The starting design was a 90-residue helical minibinder set against an HNH domain-containing protein from Pseudomonadota. Every structure and every effect on binding described here was predicted by computation, and none was measured.

Target sequence: MNDNELKLLKYLVNHCKQGQVKVNEPRTYLAYSKVLKDLGFPNDRRTPGDSLDYYAMGGLAKWLYSNDFPAITGLIINKVGSGDRGGMPSATYFTFHERNDMDFAWHAKQVQLCCDFDWYSKLNEKGFFLKDTTVYPDEVDKDSGTLLEGATKKVIVNAYERNLEARNDCIKEHGVSCLVCDFNFADFYGPEASGFIHVHHVKPLSEIGEEYKVDPINDLIPVCPNCHAMLHRKNAPTVEQLREDIKFKQACK

Starting design: GRREEGGRSGRLALIQVNRFADALKRGENPDPEATAREWFRAGINYAQLLFLTNAKIAELNEQDDPDSRRQLRQMEALLRAVEAEYARSQ

Here is the predicted structure of the unmutated complex.
């Protein structure tokens, strides 16, 4: 898989995992011309689809098929409202997979499979790392020279707090109000702020093994950015302690 | 075979969704609930109907004129009727 193909794969996986895709809703998919523009590929062939195919998509589709990965290029469609196939993948997407170019039920199954697939884990097994691990200042392990395993566990925990899939599952279960201070962004800033919240990993580091996988329901809670920063500072309180401290301060007013 | 069945199902769904949309363009207001019932009785595939109806909704959402907004409301009613009919079949 070459650099252009990997760039396209990263782009598609990020779109899918950011919770933006709803199966059978082409408004949530990506137009060929938009993908070309976002990735900086020239739109210099007969069609935007032909251009993207030439620069990345054709080779990516072959690699995915040969390695038993989901057909994620099906997230790329002709622009809605354009021509006879507006809102649909190209005919070539279907015929490459030996399907009739009107087999939208099969296409919907592929989109669902892409949304359910563990892209990061399966690509890591192939030596491809799609997620850029950015460390916030409050996530740095202050004892980085003491225990490698401990530092590794903190990096893993911080990565799970940024994981969009785990975040969305946490929010679906626990809601969008801070479990520490009850702050709700939509209530305070208005409906445009609906759904804005951070998540915080609450499972003790001592319970994290080498093959730990986060449980978004039991291991994550929604928190506002202020409480999140307080929970990630040096010598941070526990969630329960911070909640009680806030309640105590409010009772003293 | 399977390839032919998927294509036939998609073509049938496309024809039916386009017929409903064309009626809206002509200023008609076909009954979404009756239409959805007819489609399910005819065995038209749910996933094909859902996708193609949503594609029309996405197209209409890019248009601002009052008639397009009327068509959008009717196509959204069709989507709800298709979903309701599917739920009844489960």
């Amino acid at each position: 898989m070459n650099d252009n193909e990997l760039k396209l794969l990263k782009y598609l996986v990020n779109h899918c995992k950011q919770g933006q895709v709803k199966v059978n809703e082409p408004r949530t998919y990506l137009a060929y011309s938009k993908v070309l523009k976002d990735l900086g590929f020239p739109n210099d062939r007969r069609t935007p689809g032909d251009s993207l195919d030439y620069y990345a998509m054709g080779g990516l589709a072959k690699w995915l098929y040969s390695n038993d990965f989901p057909a994620i290029t099906g997230l790329i469609i002709n622009k809605v409202g354009s021509g006879d196939r507006g809102g649909m993948p190209s005919a070539t997407y279907f015929t490459f997979h030996e399907r009739n170019d009107m087999d939208f039920a099969w296409h919907a199954k592929q989109v669902q499979l892409c949304c359910d697939f563990d892209w990061y884990s399966k690509l890591n097994e192939k030596g491809f790392f799609l997620k850029d691990t950015t460390v916030y200042p409050d996530e740095v392990d202050k004892d980085s020279g003491t225990l490698l395993e401990g530092a590794t566990k903190k990096v893993i925990v911080n990565a799970y707090e940024r994981n969009l899939e785990a975040r969305n599952d946490c929010i679906k279960e626990h809601g969008v109000s801070c479990l520490v201070c009850d702050f709700n962004f939509a209530d305070f800033y208005g409906p445009e702020a609906s759904g804005f919240i951070h998540v915080h990993h609450v499972k003790p580091l001592s319970e994290i093994g080498e093959e730990y996988k986060v449980d978004p329901i039991n291991d994550l809670i929604p928190v506002c950015p202020n409480c999140h920063a307080m929970l990630h500072r040096k010598n941070a309180p526990t969630v329960e302690q911070l909640r009680e401290d806030i309640k105590f301060k409010q009772a003293c007013k | 075979g399977r390839r032919e069945e998927g294509g036939r199902s998609g073509r049938l769904a496309l024809i039916q969704v386009n017929r409903f949309a064309d009626a809206l363009k002509r200023g008609e207001n076909p009954d979404p609930e009756a239409t959805a019932r007819e489609w399910f009785r005819a065995g038209i595939n749910y996933a094909q109907l859902l996708f193609l109806t949503n594609a029309k909704i996405a197209e209409l959402n890019e248009q601002d004129d009052p008639d397009s907004r009327r068509q959008l409301r009717q196509m959204e009613a069709l989507l709800r009727a298709v979903e309701a009919e599917y739920a009844r079949s489960q």

The binder's first helix lay along a target loop, reaching from Glu98 to Met102. Its third helix covered target Phe104 and Ala105, passed Met88 and the stretch from Asn24 to Arg27, and extended to Val80 and Gly81. Each trial made one or more substitutions in the best design so far, the incumbent, and was compared with it.

Trial 1 made Arg3Ser in the first helix, where the arginine had rested against target Glu98, Arg99 and Asn100. Computed binding went up sharply, and the variant became the incumbent. The serine still touched Arg99 and added a hydrogen bond to the backbone of Asn100. A short, uncharged polar side chain probably suited this loop better than a long, positive one beside a target arginine.

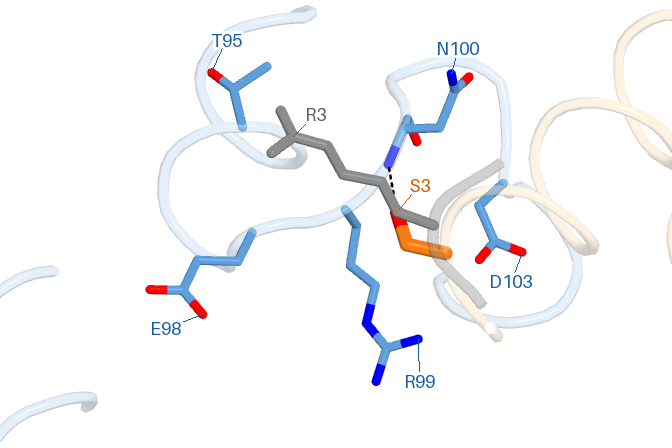
Arg3Ser beside target Glu98, Arg99, Asn100 and Asp103, with the old side chain in gray, the new one in orange and target residues in blue. Dashes in these pictures mark polar contacts in a single prediction; only those that persist from model to model count as bonds in the text.

Trial 2 turned to the third helix with Gln48Ser. The glutamine had lain against target Phe104 and Ala105 and hydrogen-bonded to their backbone. The variant scored far above the incumbent and replaced it. Ser48 gave up those bonds but stayed against Phe104, while binder Phe51 now reached target His107. The smaller residue may have let the helix seat more comfortably, outweighing the lost bonds.

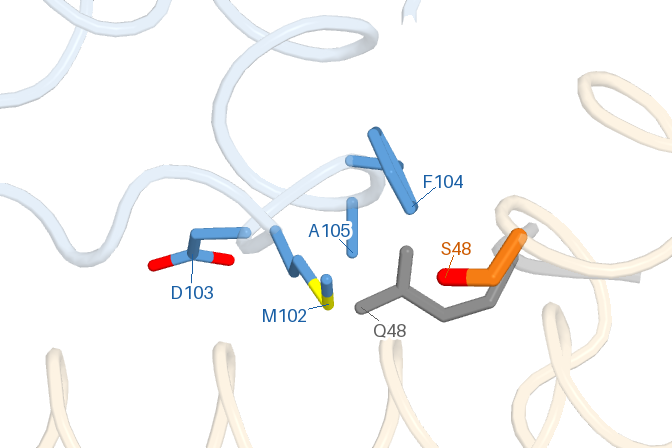
Gln48Ser next to the target segment from Met102 to Ala105.

In trial 3, Asn61Ala replaced a third-helix residue that had touched target Arg27 at the start but had no consistent partner in the incumbent. Predicted affinity was essentially unchanged, and the incumbent stayed. The alanine found no partner either, so there was apparently little to gain or lose.

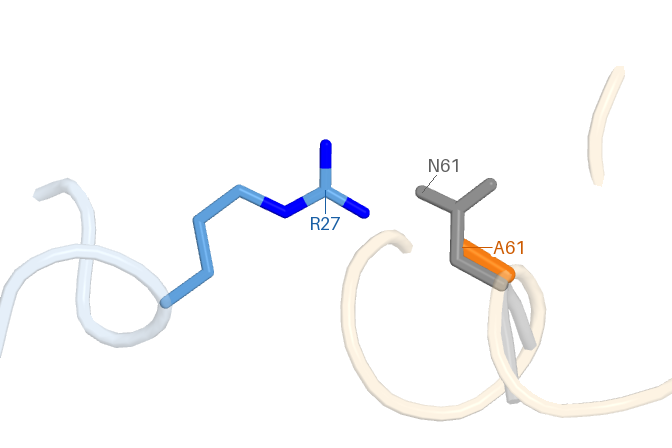
Asn61Ala shown with target Arg27.

Trial 4 combined Leu14Arg in the first helix with Ala47Asp and Asn61Glu in the third. Leu14 had contacted target Met102, Ala47 had contacted Ala105, and Asn61 was unengaged. Computed binding held about level, so none was kept. Arg14 stayed on Met102 and met target Asp84 through a salt bridge and a backbone hydrogen bond. Asp47 bonded to Asn24 and touched Ala105 and Ala108, and Glu61 paired with Arg27. However, binder Phe51 left His107, and binder Arg2 came near the like-charged Lys109. These shifts, or the cost of stripping water from charged groups, may have cancelled any gain.

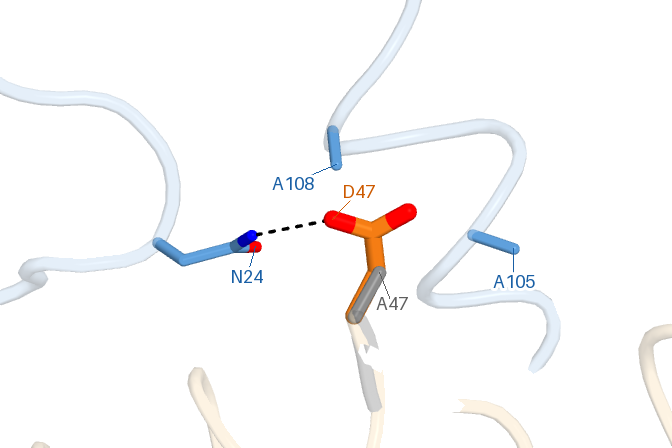
Ala47Asp among target Asn24, Ala105 and Ala108.

Trial 5 brought together Arg2Ser, Ser3Asp and Glu59Lys. Arg2 had sat near the positive charge of target Arg99, Ser3 had engaged Arg99 and Asn100, and Glu59, in the third helix, had touched Gly81. The variant scored below the incumbent and was dropped. Ser2 only grazed Arg99 and Asp103, Asp3 kept Arg99 but lost the Asn100 bond, and Lys59 lay against Val80 and Gly81. The missing bond was a plausible cause, though the substitutions were not tested apart.

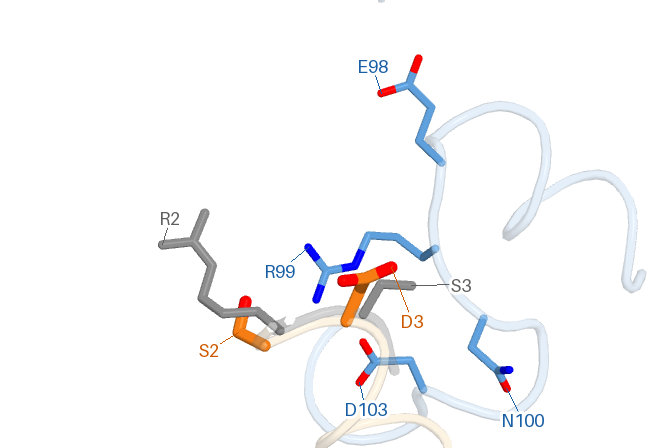
Ser3Asp and Arg2Ser near target Glu98, Arg99, Asn100 and Asp103.

Trial 6 tested Asn54Tyr in the third helix, where the asparagine had hydrogen-bonded to the backbone of target Asn24 and touched Glu25. Predicted affinity decreased, and the asparagine was retained. The tyrosine spread over Asn24, Glu25 and Pro26 and bonded to Glu25, but the backbone bond disappeared, as did the contact between binder Phe51 and target His107. A compact amide seemed to fit here better than a broad ring.

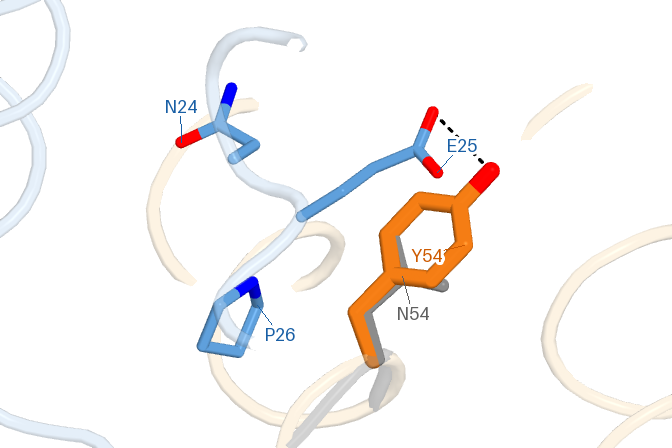
Asn54Tyr alongside target Asn24, Glu25 and Pro26.

Arg11Lys, Phe51Met and Leu52Phe made up trial 7. In the first helix, Arg11 had leaned on target Met102. In the third, Phe51 had nestled among Asn24, Pro26, Met88, Phe104 and His107, with Leu52 also on Phe104. Computed binding went down steeply, and the set was discarded. Lys11 scarcely reached Met102, Met51 lost Met88 and His107, and Phe52 met both Met88 and Phe104. Binder Ala47, Ser48 and Ala58 also lost contacts, suggesting that the substitutions together had unseated the third helix.

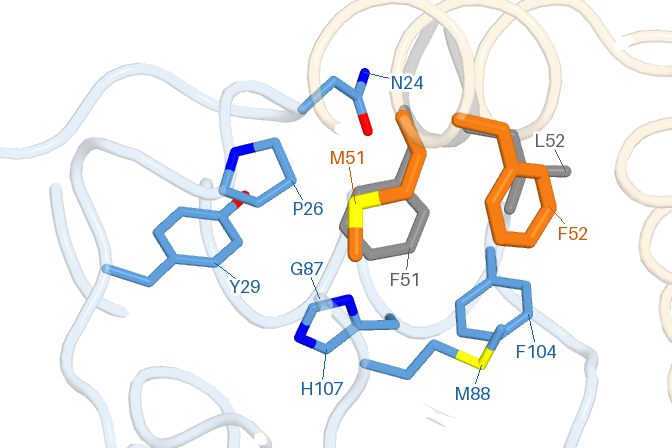
Phe51Met and Leu52Phe with target Asn24, Pro26, Met88, Phe104 and His107.

Trial 8 joined Gly6Ser in the first helix to Ala47Asp and Leu50Ala in the third. Gly6 had only brushed target Met102 and Asp103, Ala47 had touched Ala105, and Leu50 had touched Asn24. Predicted affinity increased, and all three substitutions were carried forward. Ser6 hydrogen-bonded to Asp103, Asp47 bonded to Asn24 while contacting Ala105 and Ala108, and Ala50 still reached Asn24. Binder Ser3 gained a bond to Asp103 and binder Glu4 one to Asn100, while Leu14 reached target Met88. This polar network may explain the gain, but no single substitution could be credited, and Ala47Asp had earlier been part of a neutral set.

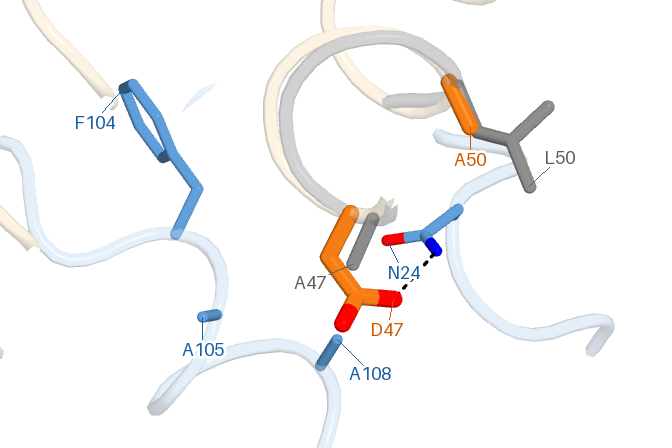
Ala47Asp and Leu50Ala facing target Asn24, Phe104, Ala105 and Ala108.

Trial 9 introduced Ser3Gln, Arg11Ile and Asn45Tyr. Ser3 had bonded to target Asn100 and Asp103, Arg11 had rested on Met102, and Asn45, in a binder loop, had skimmed Ala105. This design scored far below the incumbent, which remained. Ile11 kept Met102 and Tyr45 settled against Ala105, but Gln3 traded the serine's bonds for one to the Glu98 backbone, and binder Glu4 lost its bond to Asn100. Disruption of that network probably contributed.

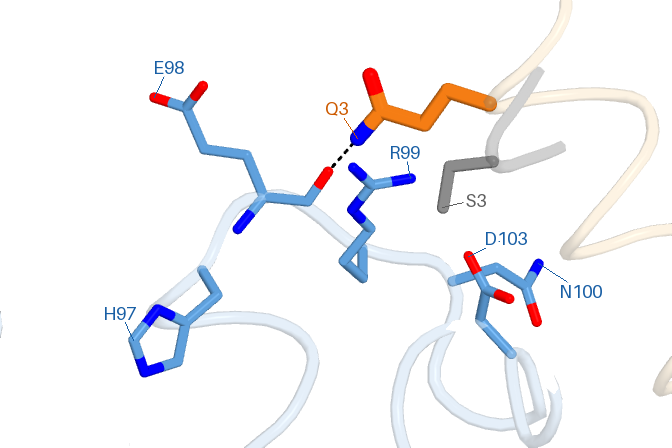
Ser3Gln beside target His97 through Asn100 and Asp103.

Trial 10 made Leu52Met alone, at a leucine that had contacted target Phe104. Computed binding hardly moved, and the incumbent stood. The methionine kept Phe104 and added Met88, while binder Phe51 picked up target Gly87. One medium-sized hydrophobic side chain apparently served as well as the other.

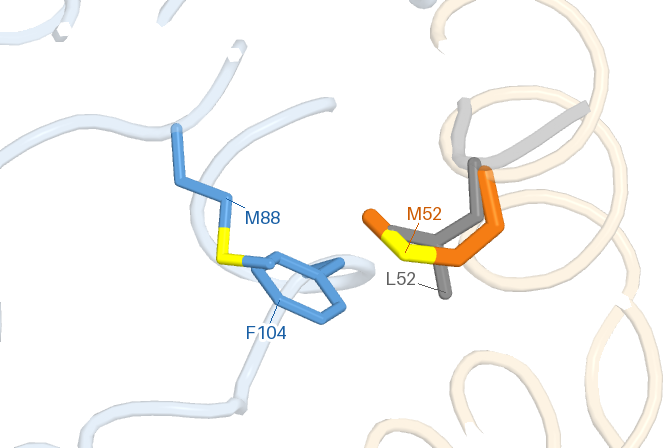
Leu52Met with target Met88 and Phe104.

Trial 11 grouped Arg11Met, Asp47Thr and Ser48Phe. Arg11 had touched target Met102, Asp47 had engaged Asn24, Ala105 and Ala108, and Ser48 had sat against Phe104. Predicted affinity decreased greatly, and the set was rejected. The binder could no longer be placed reliably on the target, so no new contacts could be read. Crowding by the ring at position 48 would fit the earlier preference for serine over glutamine, although the other substitutions may have contributed.

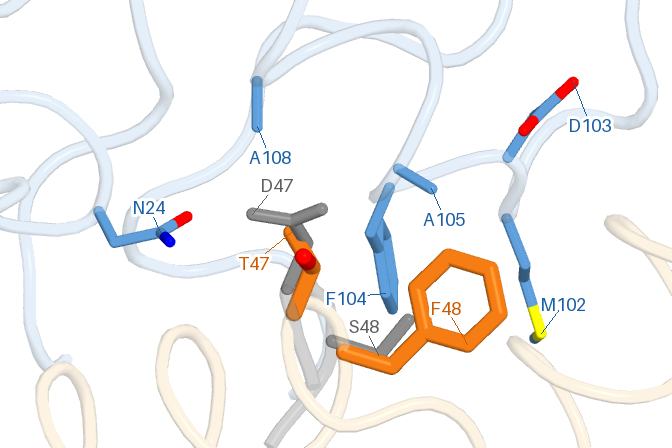
Asp47Thr and Ser48Phe shown with target Asn24, Phe104, Ala105 and Ala108.

In trial 12, Phe51Gly removed the ring that had lain among target Asn24, Pro26, Met88, Phe104 and His107. The variant scored about level with the incumbent and was not adopted. The glycine made only glancing contact with Asn24, Pro26 and Met88. Binder Leu52 reached target Met88, Leu14 shifted from Met88 to Asp84, and Glu4 settled against Asn100. These small adjustments did not clearly explain why losing so much packing cost so little.

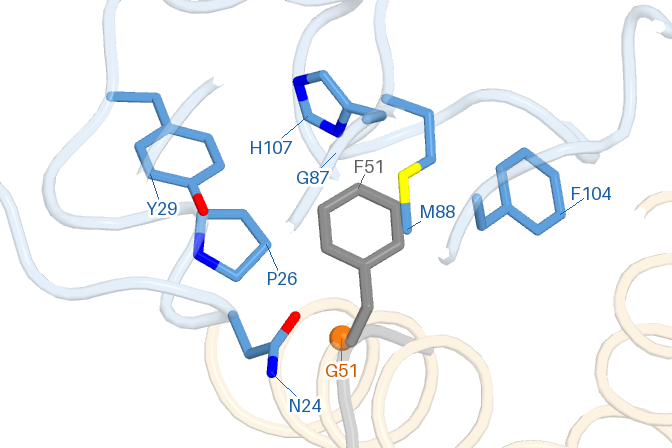
Phe51Gly amid target Asn24, Pro26, Met88, Phe104 and His107.

Trial 13 replaced the same ring, in the same surroundings, through Phe51Ile. Predicted affinity again stayed about the same, leaving the incumbent in place. The isoleucine kept all the ring's partners except His107, and binder Glu4 and Leu14 adjusted as they had with glycine. Position 51 evidently did not require an aromatic side chain in this design.

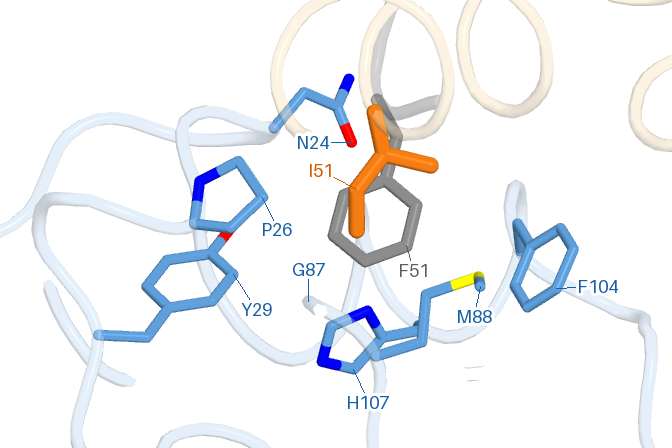
Phe51Ile amid target Asn24, Pro26, Met88, Phe104 and His107.

Trial 14 altered the first helix with Ser3Lys, Ser6Lys and Arg11Leu. Both serines had bonded to target Asp103, Ser3 also to Asn100, and Arg11 had lain on Met102. Computed binding went down, and nothing was kept. Lys3 bonded to the Glu98 backbone instead, Lys6 and Leu11 made only faint contact, and binder Glu4 lost its Asn100 bond. Neither lysine formed a salt bridge with Asp103, perhaps because both were too long for the geometry that suited serine.

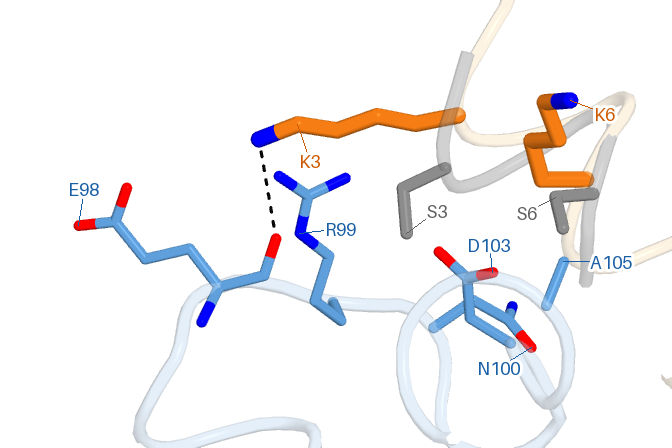
Ser3Lys and Ser6Lys near target Glu98, Arg99, Asn100 and Asp103.

Trial 15 made Ser48Trp, where the serine had rested against target Phe104. The variant scored far below the incumbent and was set aside. No dependable bound arrangement emerged, as in the trial containing Ser48Phe. With the substitution isolated this time, the likeliest reading was that the site had no room for a bulky side chain.

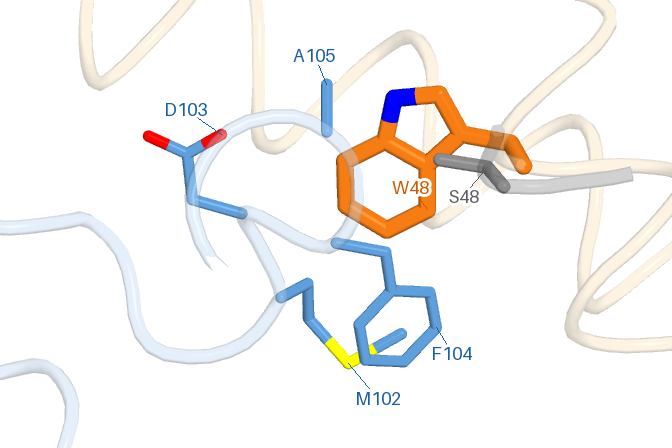
Ser48Trp shown with target Met102 through Ala105.

The best design overall was the one from trial 8, carrying Arg3Ser, Gly6Ser, Ala47Asp, Gln48Ser and Leu50Ala. It scored far above the starting design, and its interface was predicted with confidence.

Final design: GRSEESGRSGRLALIQVNRFADALKRGENPDPEATAREWFRAGINYDSLAFLTNAKIAELNEQDDPDSRRQLRQMEALLRAVEAEYARSQ

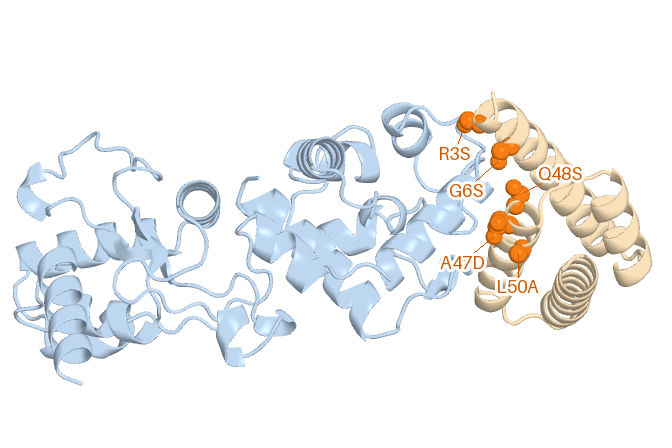
The final complex, with the target in pale blue, the binder in pale orange and side chains that differ from the start as orange spheres.

Against this target, the predictions most clearly favored small side chains at binder positions 3 and 48, where serine alone brought a large gain in each case. In the first helix, they favored short polar residues at 3 and 6 that, with Glu4, hydrogen-bonded to target Asn100 and Asp103, while Arg11 and Leu14 covered Met102. Every variant lacking Arg11 scored lower, but each carried other substitutions too.

In the third helix, the predictions favored serine at 48 and leucine or methionine at 52 against target Phe104, and asparagine at 54 for the backbone of target Asn24. Asp47 and Ala50, like Ser6, were supported only as part of a group. Position 51 tolerated isoleucine and even glycine, and position 61 seemed to matter little. The predictions argued against bulk at 48, tyrosine at 54 and, less certainly, long or charged residues at 3 and 6. They also cautioned against choosing by contacts alone, since added salt bridges and extra packing did not reliably raise computed binding.